Substitutions in a minibinder against a MerR family transcriptional regulator

Target sequence: MDYSIKQVAARTNLPASTLRYYDKSGLMPLLKKTEYGTRKYSEMDICWLELVCCLKDSGMSLDDIKAFMLLCLEGSSTSEQRREMLEQHRSSILKQIEVLNCSLGTINYKLEHYNEIGIFHIDTK

Starting binder sequence: GPFYVSLSPDEFAAFQERIGPELFEAKLARLRERAGDEMSEEELRDAAEDLAGDVYDDIDDEWYAAQ

Computed backbone of the complex, before any changes:
């Protein structure tokens, strides 16, 4: 089934202008247009868009996302290169998670001891 | 370059407010002419929004790039 940009925007909770920008930036290489020039999204296009969003939200640059997508289109010959890009990105995500977990631990401690610590804030901490 | 890139921020905002509906109606009229019965009214309006949005977003990007 094919979807209009309006339907995809609603499904993904993204502005239509963002979807147009992703297409114009080369991030949707399989996206087809109707004979009238409008965007016609397939289920596969939505899967690609979800991957773009995941990579972008976790800190991959749009240039790197575009490079990754173009390598995907080349097929199995780029499999190892794509694997290395994803491994580097996974490492980056794990570092972000570690930082957030440490921050969460600090907040949890302060909440558990909120009335006892009497924060107090004027401390050097 | 395009005349609107030299507009002040206030003039550009007024221009965008005017041109948005004009772009939509122009695209809708053209689609009705080309599509005939091939598209429902909802499909026509959604398509017109997409096509008009392309032009509107380009104008917006060009103005900001020129500042």
């Amino acid at each position: 089934m094919d979807y209009s940009i309006k339907q995809v925007a609603a499904r993904t909770n993204l502005p239509a202008s963002t979807l147009r920008y992703y297409d114009k930036s080369g991030l949707m290489p399989l996206l087809k247009k109707t004979e009238y020039g409008t965007r016609k999204y397939s289920e596969m296009d939505i899967c690609w868009l979800e991957l773009v969003c995941c990579l972008k939200d976790s800190g991959m640059s749009l240039d790197d996302i575009k490079a990754f997508m173009l390598l995907c289109l080349e097929g199995s010959s780029t499999s190892e290169q794509r694997r290395e890009m994803l491994e580097q990105h996974r490492s980056s995500i794990l570092k972000q998670i570690e930082v957030l977990n440490c921050s969460l631990g600090t907040i949890n401690y302060k909440l558990e001891h909120y009335n006892e610590i009497g924060i107090f804030h004027i401390d050097t901490k | 370059g395009p005349f609107y890139v030299s507009l002040s921020p206030d003039e550009f905002a007024a221009f965008q407010e005017r041109i948005g509906p004009e772009l939509f109606e122009a695209k809708l009229a053209r689609l009705r002419e080309r599509a005939g019965d091939e598209m429902s009214e909802e499909e026509l309006r959604d398509a017109a929004e997409d096509l008009a949005g392309d032009v509107y977003d380009d104008i917006d990007d060009e103005w900001y790039a020129a500042q």

All structures and outcomes here are computed predictions, and none has been checked by experiment.

The first variant changed the binder's Asp46 to Lys and Ala47 to Leu. In the starting design, Asp46 formed a salt bridge with target Lys6, and Ala47 grazed target Thr38. The predicted outcome for engagement of the target was a large loss. No reliable bound arrangement emerged. Lysine may have been repelled by Lys6, and leucine may have crowded Thr38.

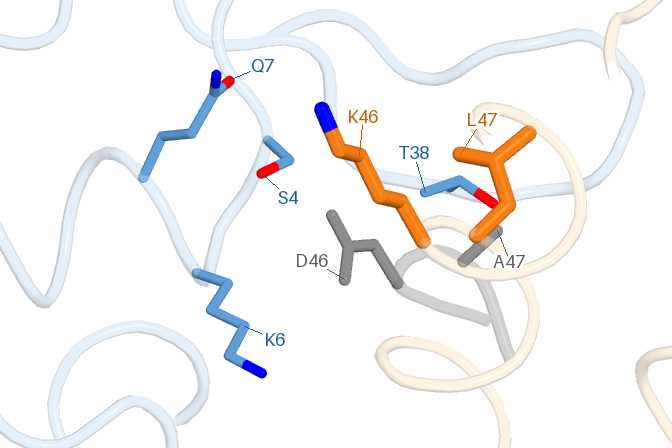
Asp46 to Lys and Ala47 to Leu near target Lys6 and Thr38, with old side chains in gray, new ones in orange and target residues in blue. The close-ups each come from a single predicted structure, whose polar contacts are dashed; the discussion ignores those that don't recur across predictions.

Next, binder Ala35 went to Val and Leu51 to Tyr. Ala35 had rested against target Tyr36, and Leu51 against target Gly37 and Thr38. Put simply, the pair was predicted to make the binder stick much less tightly. Its placement became uncertain, perhaps because larger side chains did not fit so close to this target loop.

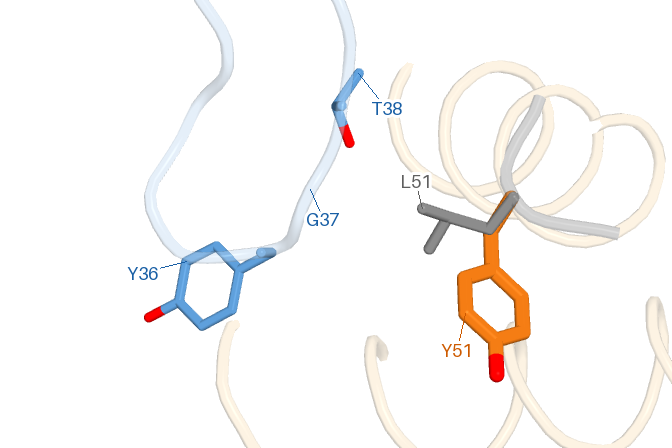
Leu51 to Tyr beside target Tyr36, Gly37 and Thr38.

Binder Leu51 to Met, at the same loop contact, came with Asp57 to Ser. Asp57 had touched target Ser17 and paired with target Arg20. As modeled, these substitutions appeared to impair binding severely, again leaving no dependable complex. Serine cannot make a salt bridge, and flexible methionine may have fitted less snugly than leucine, so either could have been responsible.

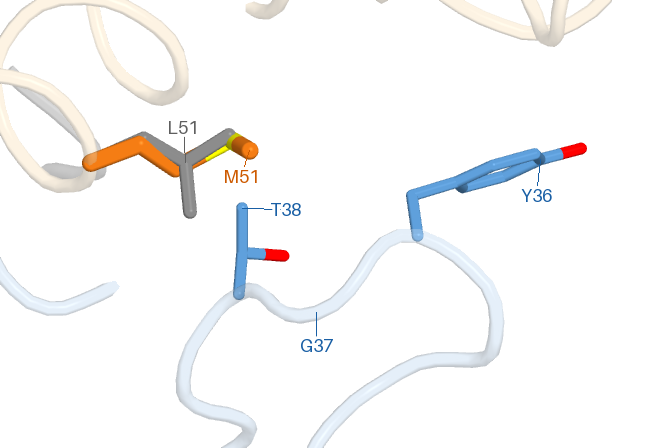
Leu51 to Met with target Tyr36, Gly37 and Thr38.

The following variant combined binder Arg34 to Met with Met39 to Ile. Both old residues lay against target Tyr36, and Arg34 also hydrogen bonded to the backbone of target Glu35. The computed outcome was essentially no change, so the starting design remained the running best. Met34 kept the ring contact without the hydrogen bond, while Ile39 only brushed the ring. That hydrogen bond therefore seemed dispensable.

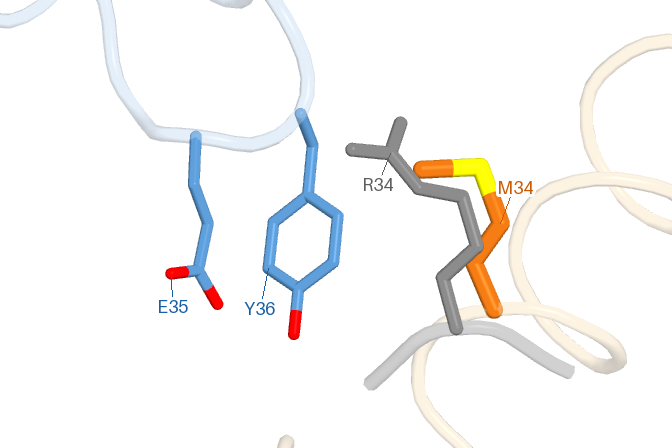
Arg34 to Met near target Glu35 and Tyr36.

Binder Met39, beside target Tyr36, was then changed to Leu, along with Asp50 to Glu. Asp50 had touched target Ile5, formed salt bridges with target Arg20 and Arg39, and hydrogen bonded to the Arg39 backbone. This binder was predicted to stick far more tightly and became the running best. Leu39 stayed against Tyr36. Glu50 gave up Arg20 but kept the Ile5 and Arg39 interactions and added contact with target Thr38. Elsewhere, binder Asp61 replaced Asp54 as a partner of target Lys24, and binder Glu49 lost its bridge to target Lys6. Glutamate's extra methylene plausibly improved packing while preserving the charge, though Leu39 may have contributed too.

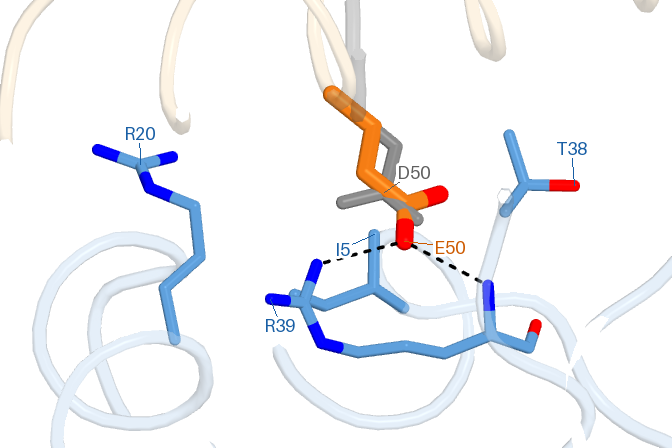
Asp50 to Glu among target Ile5, Arg20, Thr38 and Arg39.

On that new background, binder Leu39 went to Val and Asp58 to Gln, altering a contact with target Tyr36 and a salt bridge to target Lys24. In the model, this appeared to impair binding. Neither new residue held a steady contact, and binder Ala35 and Glu38 also lost Tyr36. Valine was probably too short to reach the ring, and glutamine lacked the charge to attract the lysine.

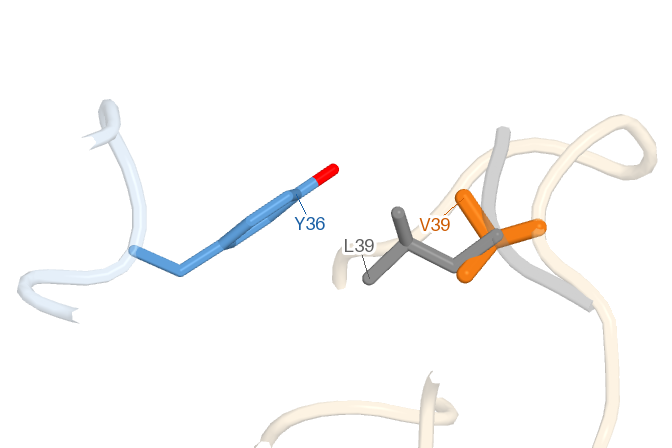
Leu39 to Val near target Tyr36.

Another variant paired binder Tyr4 to Trp with Asp57 to Glu. Tyr4 had no lasting target contact, while Asp57 bridged to target Arg20. The predicted result for engagement was a loss. Trp4 also stayed off the target, and Glu57 kept the bridge while adding contact with target Ser17, so the contacts did not explain the decline.

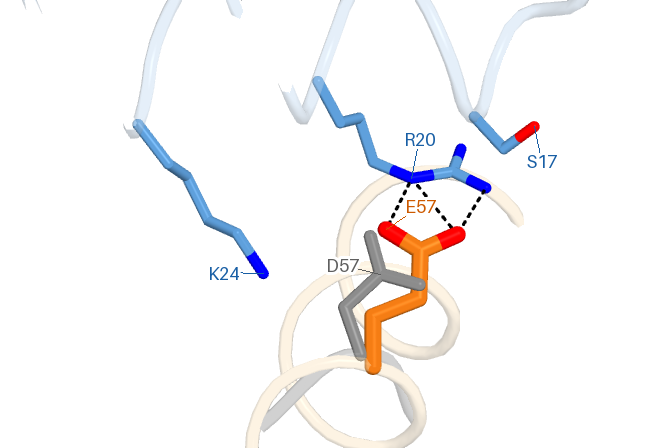
Asp57 to Glu with target Ser17, Arg20 and Lys24.

Binder Arg34 to Leu was tried with Glu38 to Asp. Arg34 had engaged target Tyr36 and the backbone of target Glu35, while Glu38 hydrogen bonded to Tyr36 and sat near the like-charged Glu35. In short, the binder was expected to stick less tightly. Asp38 behaved like glutamate, but Leu34 lost the hydrogen bond and scarcely reached Tyr36, and binder Leu51 lost target Gly37. Since Met34 had been tolerated without that bond, reduced packing was the likelier cost.

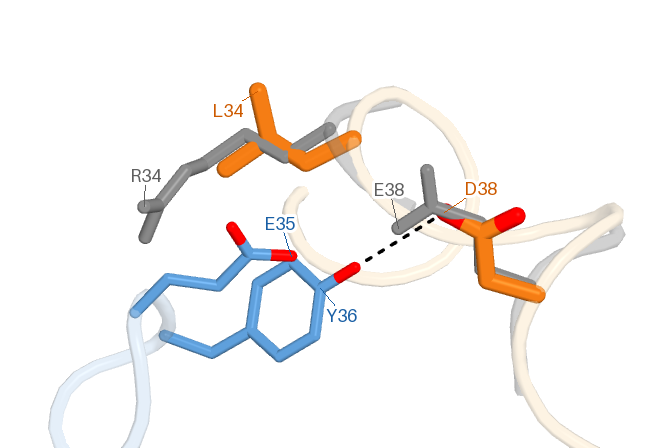
Glu38 to Asp and Arg34 to Leu beside target Glu35 and Tyr36.

Next came binder Leu44 to Ala and Glu50 back to Asp. Leu44 had no steady target contact, whereas Glu50 engaged target Ile5, Thr38 and Arg39. The modeled pair appeared to weaken binding. Asp50 regained target Arg20 but lost Thr38, and binder Asp54 took target Lys24 back from Asp61. This reversal supported a preference for the longer acid, although trimming Leu44 could also have loosened the binder's fold.

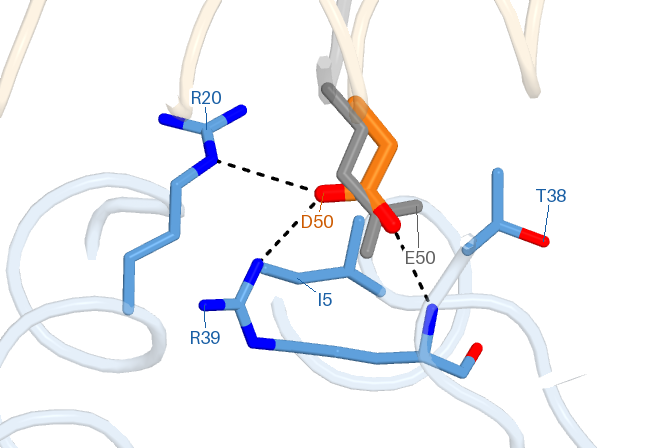
Glu50 to Asp among target Ile5, Arg20, Thr38 and Arg39.

Binder Leu39 to Ile and Leu51 to Asn then altered the nonpolar contacts with target Tyr36 and with target Gly37 and Thr38, respectively. The computed outcome was a large loss of engagement. Ile39 still lay against the ring, but Asn51 exchanged its packing for a hydrogen bond to the Tyr36 backbone. Salt bridges appeared from binder Glu49 to target Lys6 and from binder Asp54 to target Lys33. These polar gains apparently could not replace leucine's close fit.

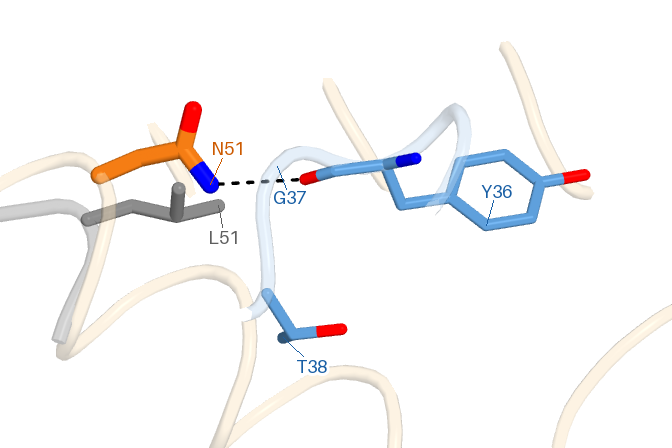
Leu51 to Asn beside target Tyr36, Gly37 and Thr38.

The next variant changed binder Ala47, at the edge of target Thr38, to Leu, and Glu50, against target Ile5, Thr38 and Arg39, to His. Put simply, it was predicted to stick much less tightly. The binder could not be placed with confidence. Histidine removed the negative charge facing Arg39, and Leu47 may again have been too bulky.

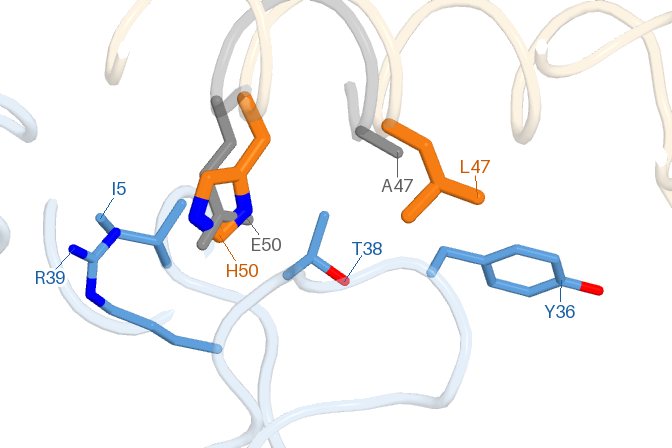
Glu50 to His and Ala47 to Leu near target Ile5, Thr38 and Arg39.

Binder Asp46 to Glu and Glu50 to Arg changed the salt bridge partners of target Lys6 and Arg39. Here the model indicated severely impaired binding, with no trustworthy bound structure. Arginine facing arginine was the more obvious suspect, because Glu46 kept its charge, but the longer acid was never tested alone.

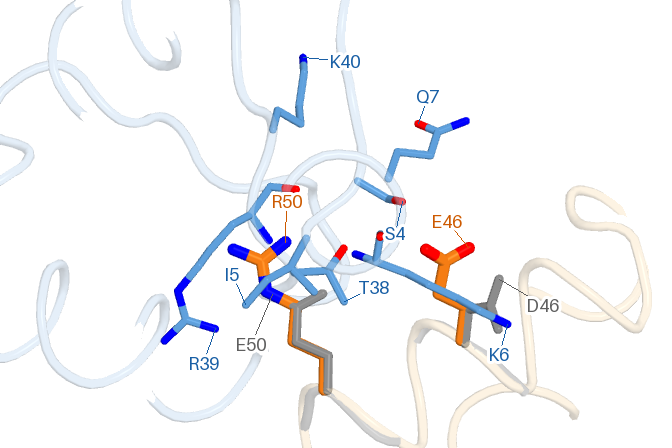
Glu50 to Arg and Asp46 to Glu, laid onto the earlier design's pose, near target Ile5, Lys6, Thr38 and Arg39.

Binder Gly20 to Ala and Arg30 to Glu both fell in the first helix, at positions without steady target contacts. The predicted outcome for engagement was an improvement, and this variant became the running best. Neither new residue made a lasting contact either, so the effect was presumably indirect. Alanine favors a helix more than glycine does, and the more negative charge may have suited the basic target patch.

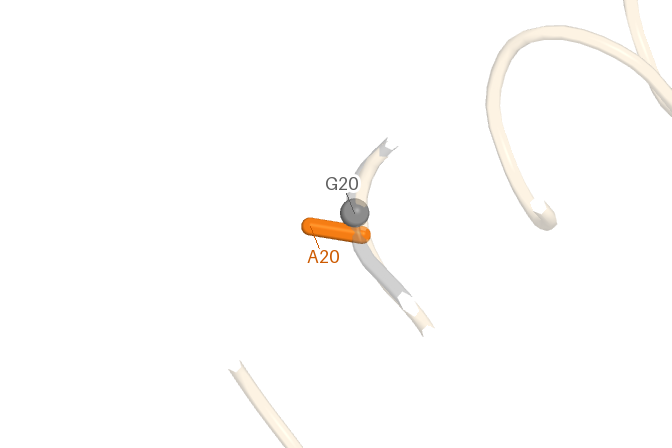
Gly20 to Ala, with no target residue close enough to be drawn.

With those substitutions carried forward, binder Glu38 went to Pro and Glu50 to Gln. Glu38 had hydrogen bonded to target Tyr36, and Glu50 had paired with target Arg39. This binder was expected to stick far less tightly. Gln50 preserved the packing and backbone hydrogen bond, but offered a neutral hydrogen bond in place of the salt bridge. Pro38 only skimmed Tyr36, and binder Ala35 lost the ring. The missing charge and a proline-constrained loop could both have mattered.

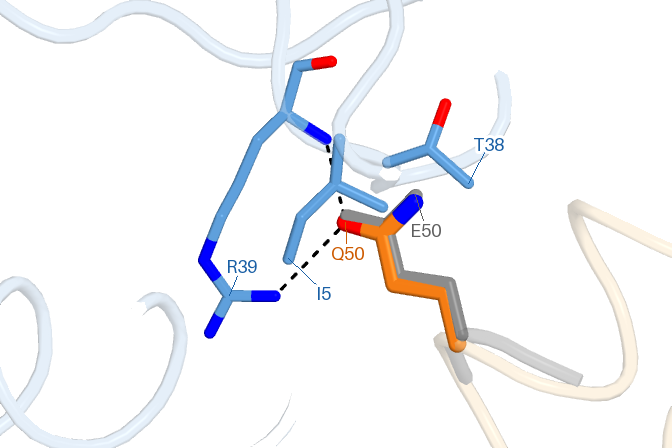
Glu50 to Gln with target Ile5, Thr38 and Arg39.

Binder Leu31 to Val and Leu51 to Gln replaced leucines lying against target Tyr36 and against target Gly37 and Thr38. As modeled, they appeared to impair binding greatly. Val31 still reached the ring, while Gln51 traded packing for a hydrogen bond to the Tyr36 backbone. The bridges to target Lys6 and Lys33 seen with Asn51 returned, and binder Asp46 lost its packing against Lys6. The resemblance suggested that a polar residue at 51 shifted the binder into a poorer fit.

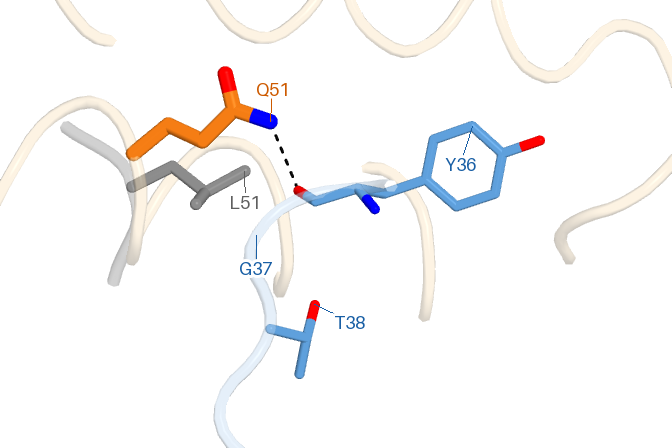
Leu51 to Gln beside target Tyr36, Gly37 and Thr38.

Binder Glu38 to Phe was combined with Asp54 to Glu. Glu38 had hydrogen bonded to target Tyr36, and Asp54 had bridged to target Arg39. The computed outcome for engagement was a large loss, and no convincing complex formed. Phenylalanine could not supply that hydrogen bond, and the longer acid may have been poorly placed for Arg39.

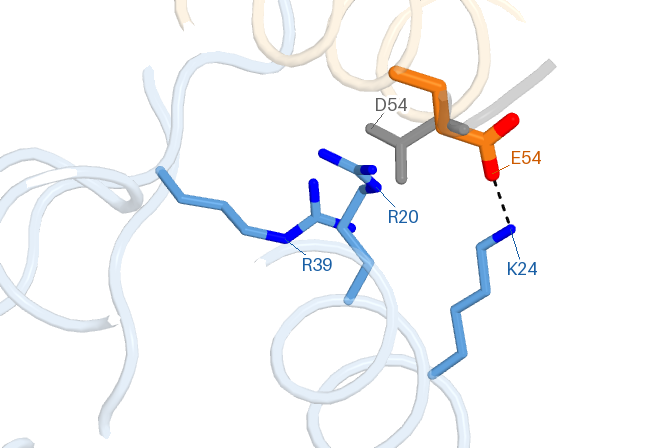
Asp54 to Glu near target Arg20, Lys24 and Arg39.

The best design overall carried Gly20 to Ala, Arg30 to Glu, Met39 to Leu and Asp50 to Glu. It had a confidently modeled interface and was predicted to bind far better than the starting design.

Final binder sequence: GPFYVSLSPDEFAAFQERIAPELFEAKLAELRERAGDELSEEELRDAAEELAGDVYDDIDDEWYAAQ

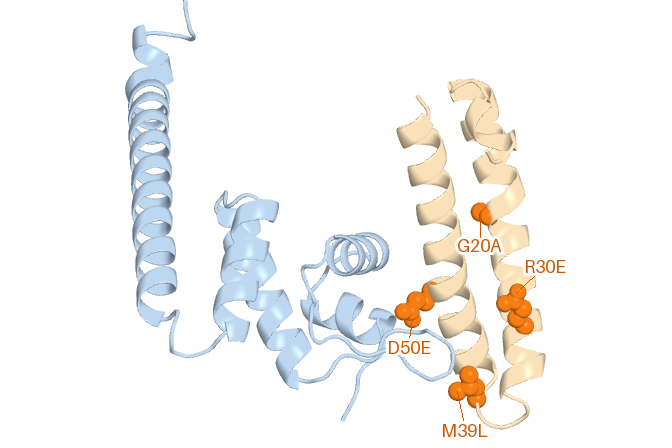
The whole final complex, with the target in pale blue, the binder in pale orange and side chains that differ from the start as orange spheres.

Since every substitution was tested in a pair, the preferences at individual positions remain inferences. The predictions favor an acidic helix facing the target's basic residues, with binder Asp46 at Lys6, Glu50 and Asp54 at Arg39, Asp57 at Arg20, and Asp58 and Asp61 at Lys24. At binder position 50, glutamate seems best, combining negative charge with enough length to touch target Ile5 and Thr38.

The predictions also favor close packing around the target loop. Binder Leu51 covers Gly37 and Thr38, while binder Leu31, Arg34, Ala35 and Leu39 surround Tyr36 and binder Glu38 hydrogen bonds to it. Away from the interface, they favor binder Ala20 and Glu30 together. They argue against neutralizing or reversing the interface acids, enlarging binder Ala35 or Ala47, shortening Leu39, placing proline or phenylalanine at 38, and replacing Leu51, even with a residue that adds a hydrogen bond.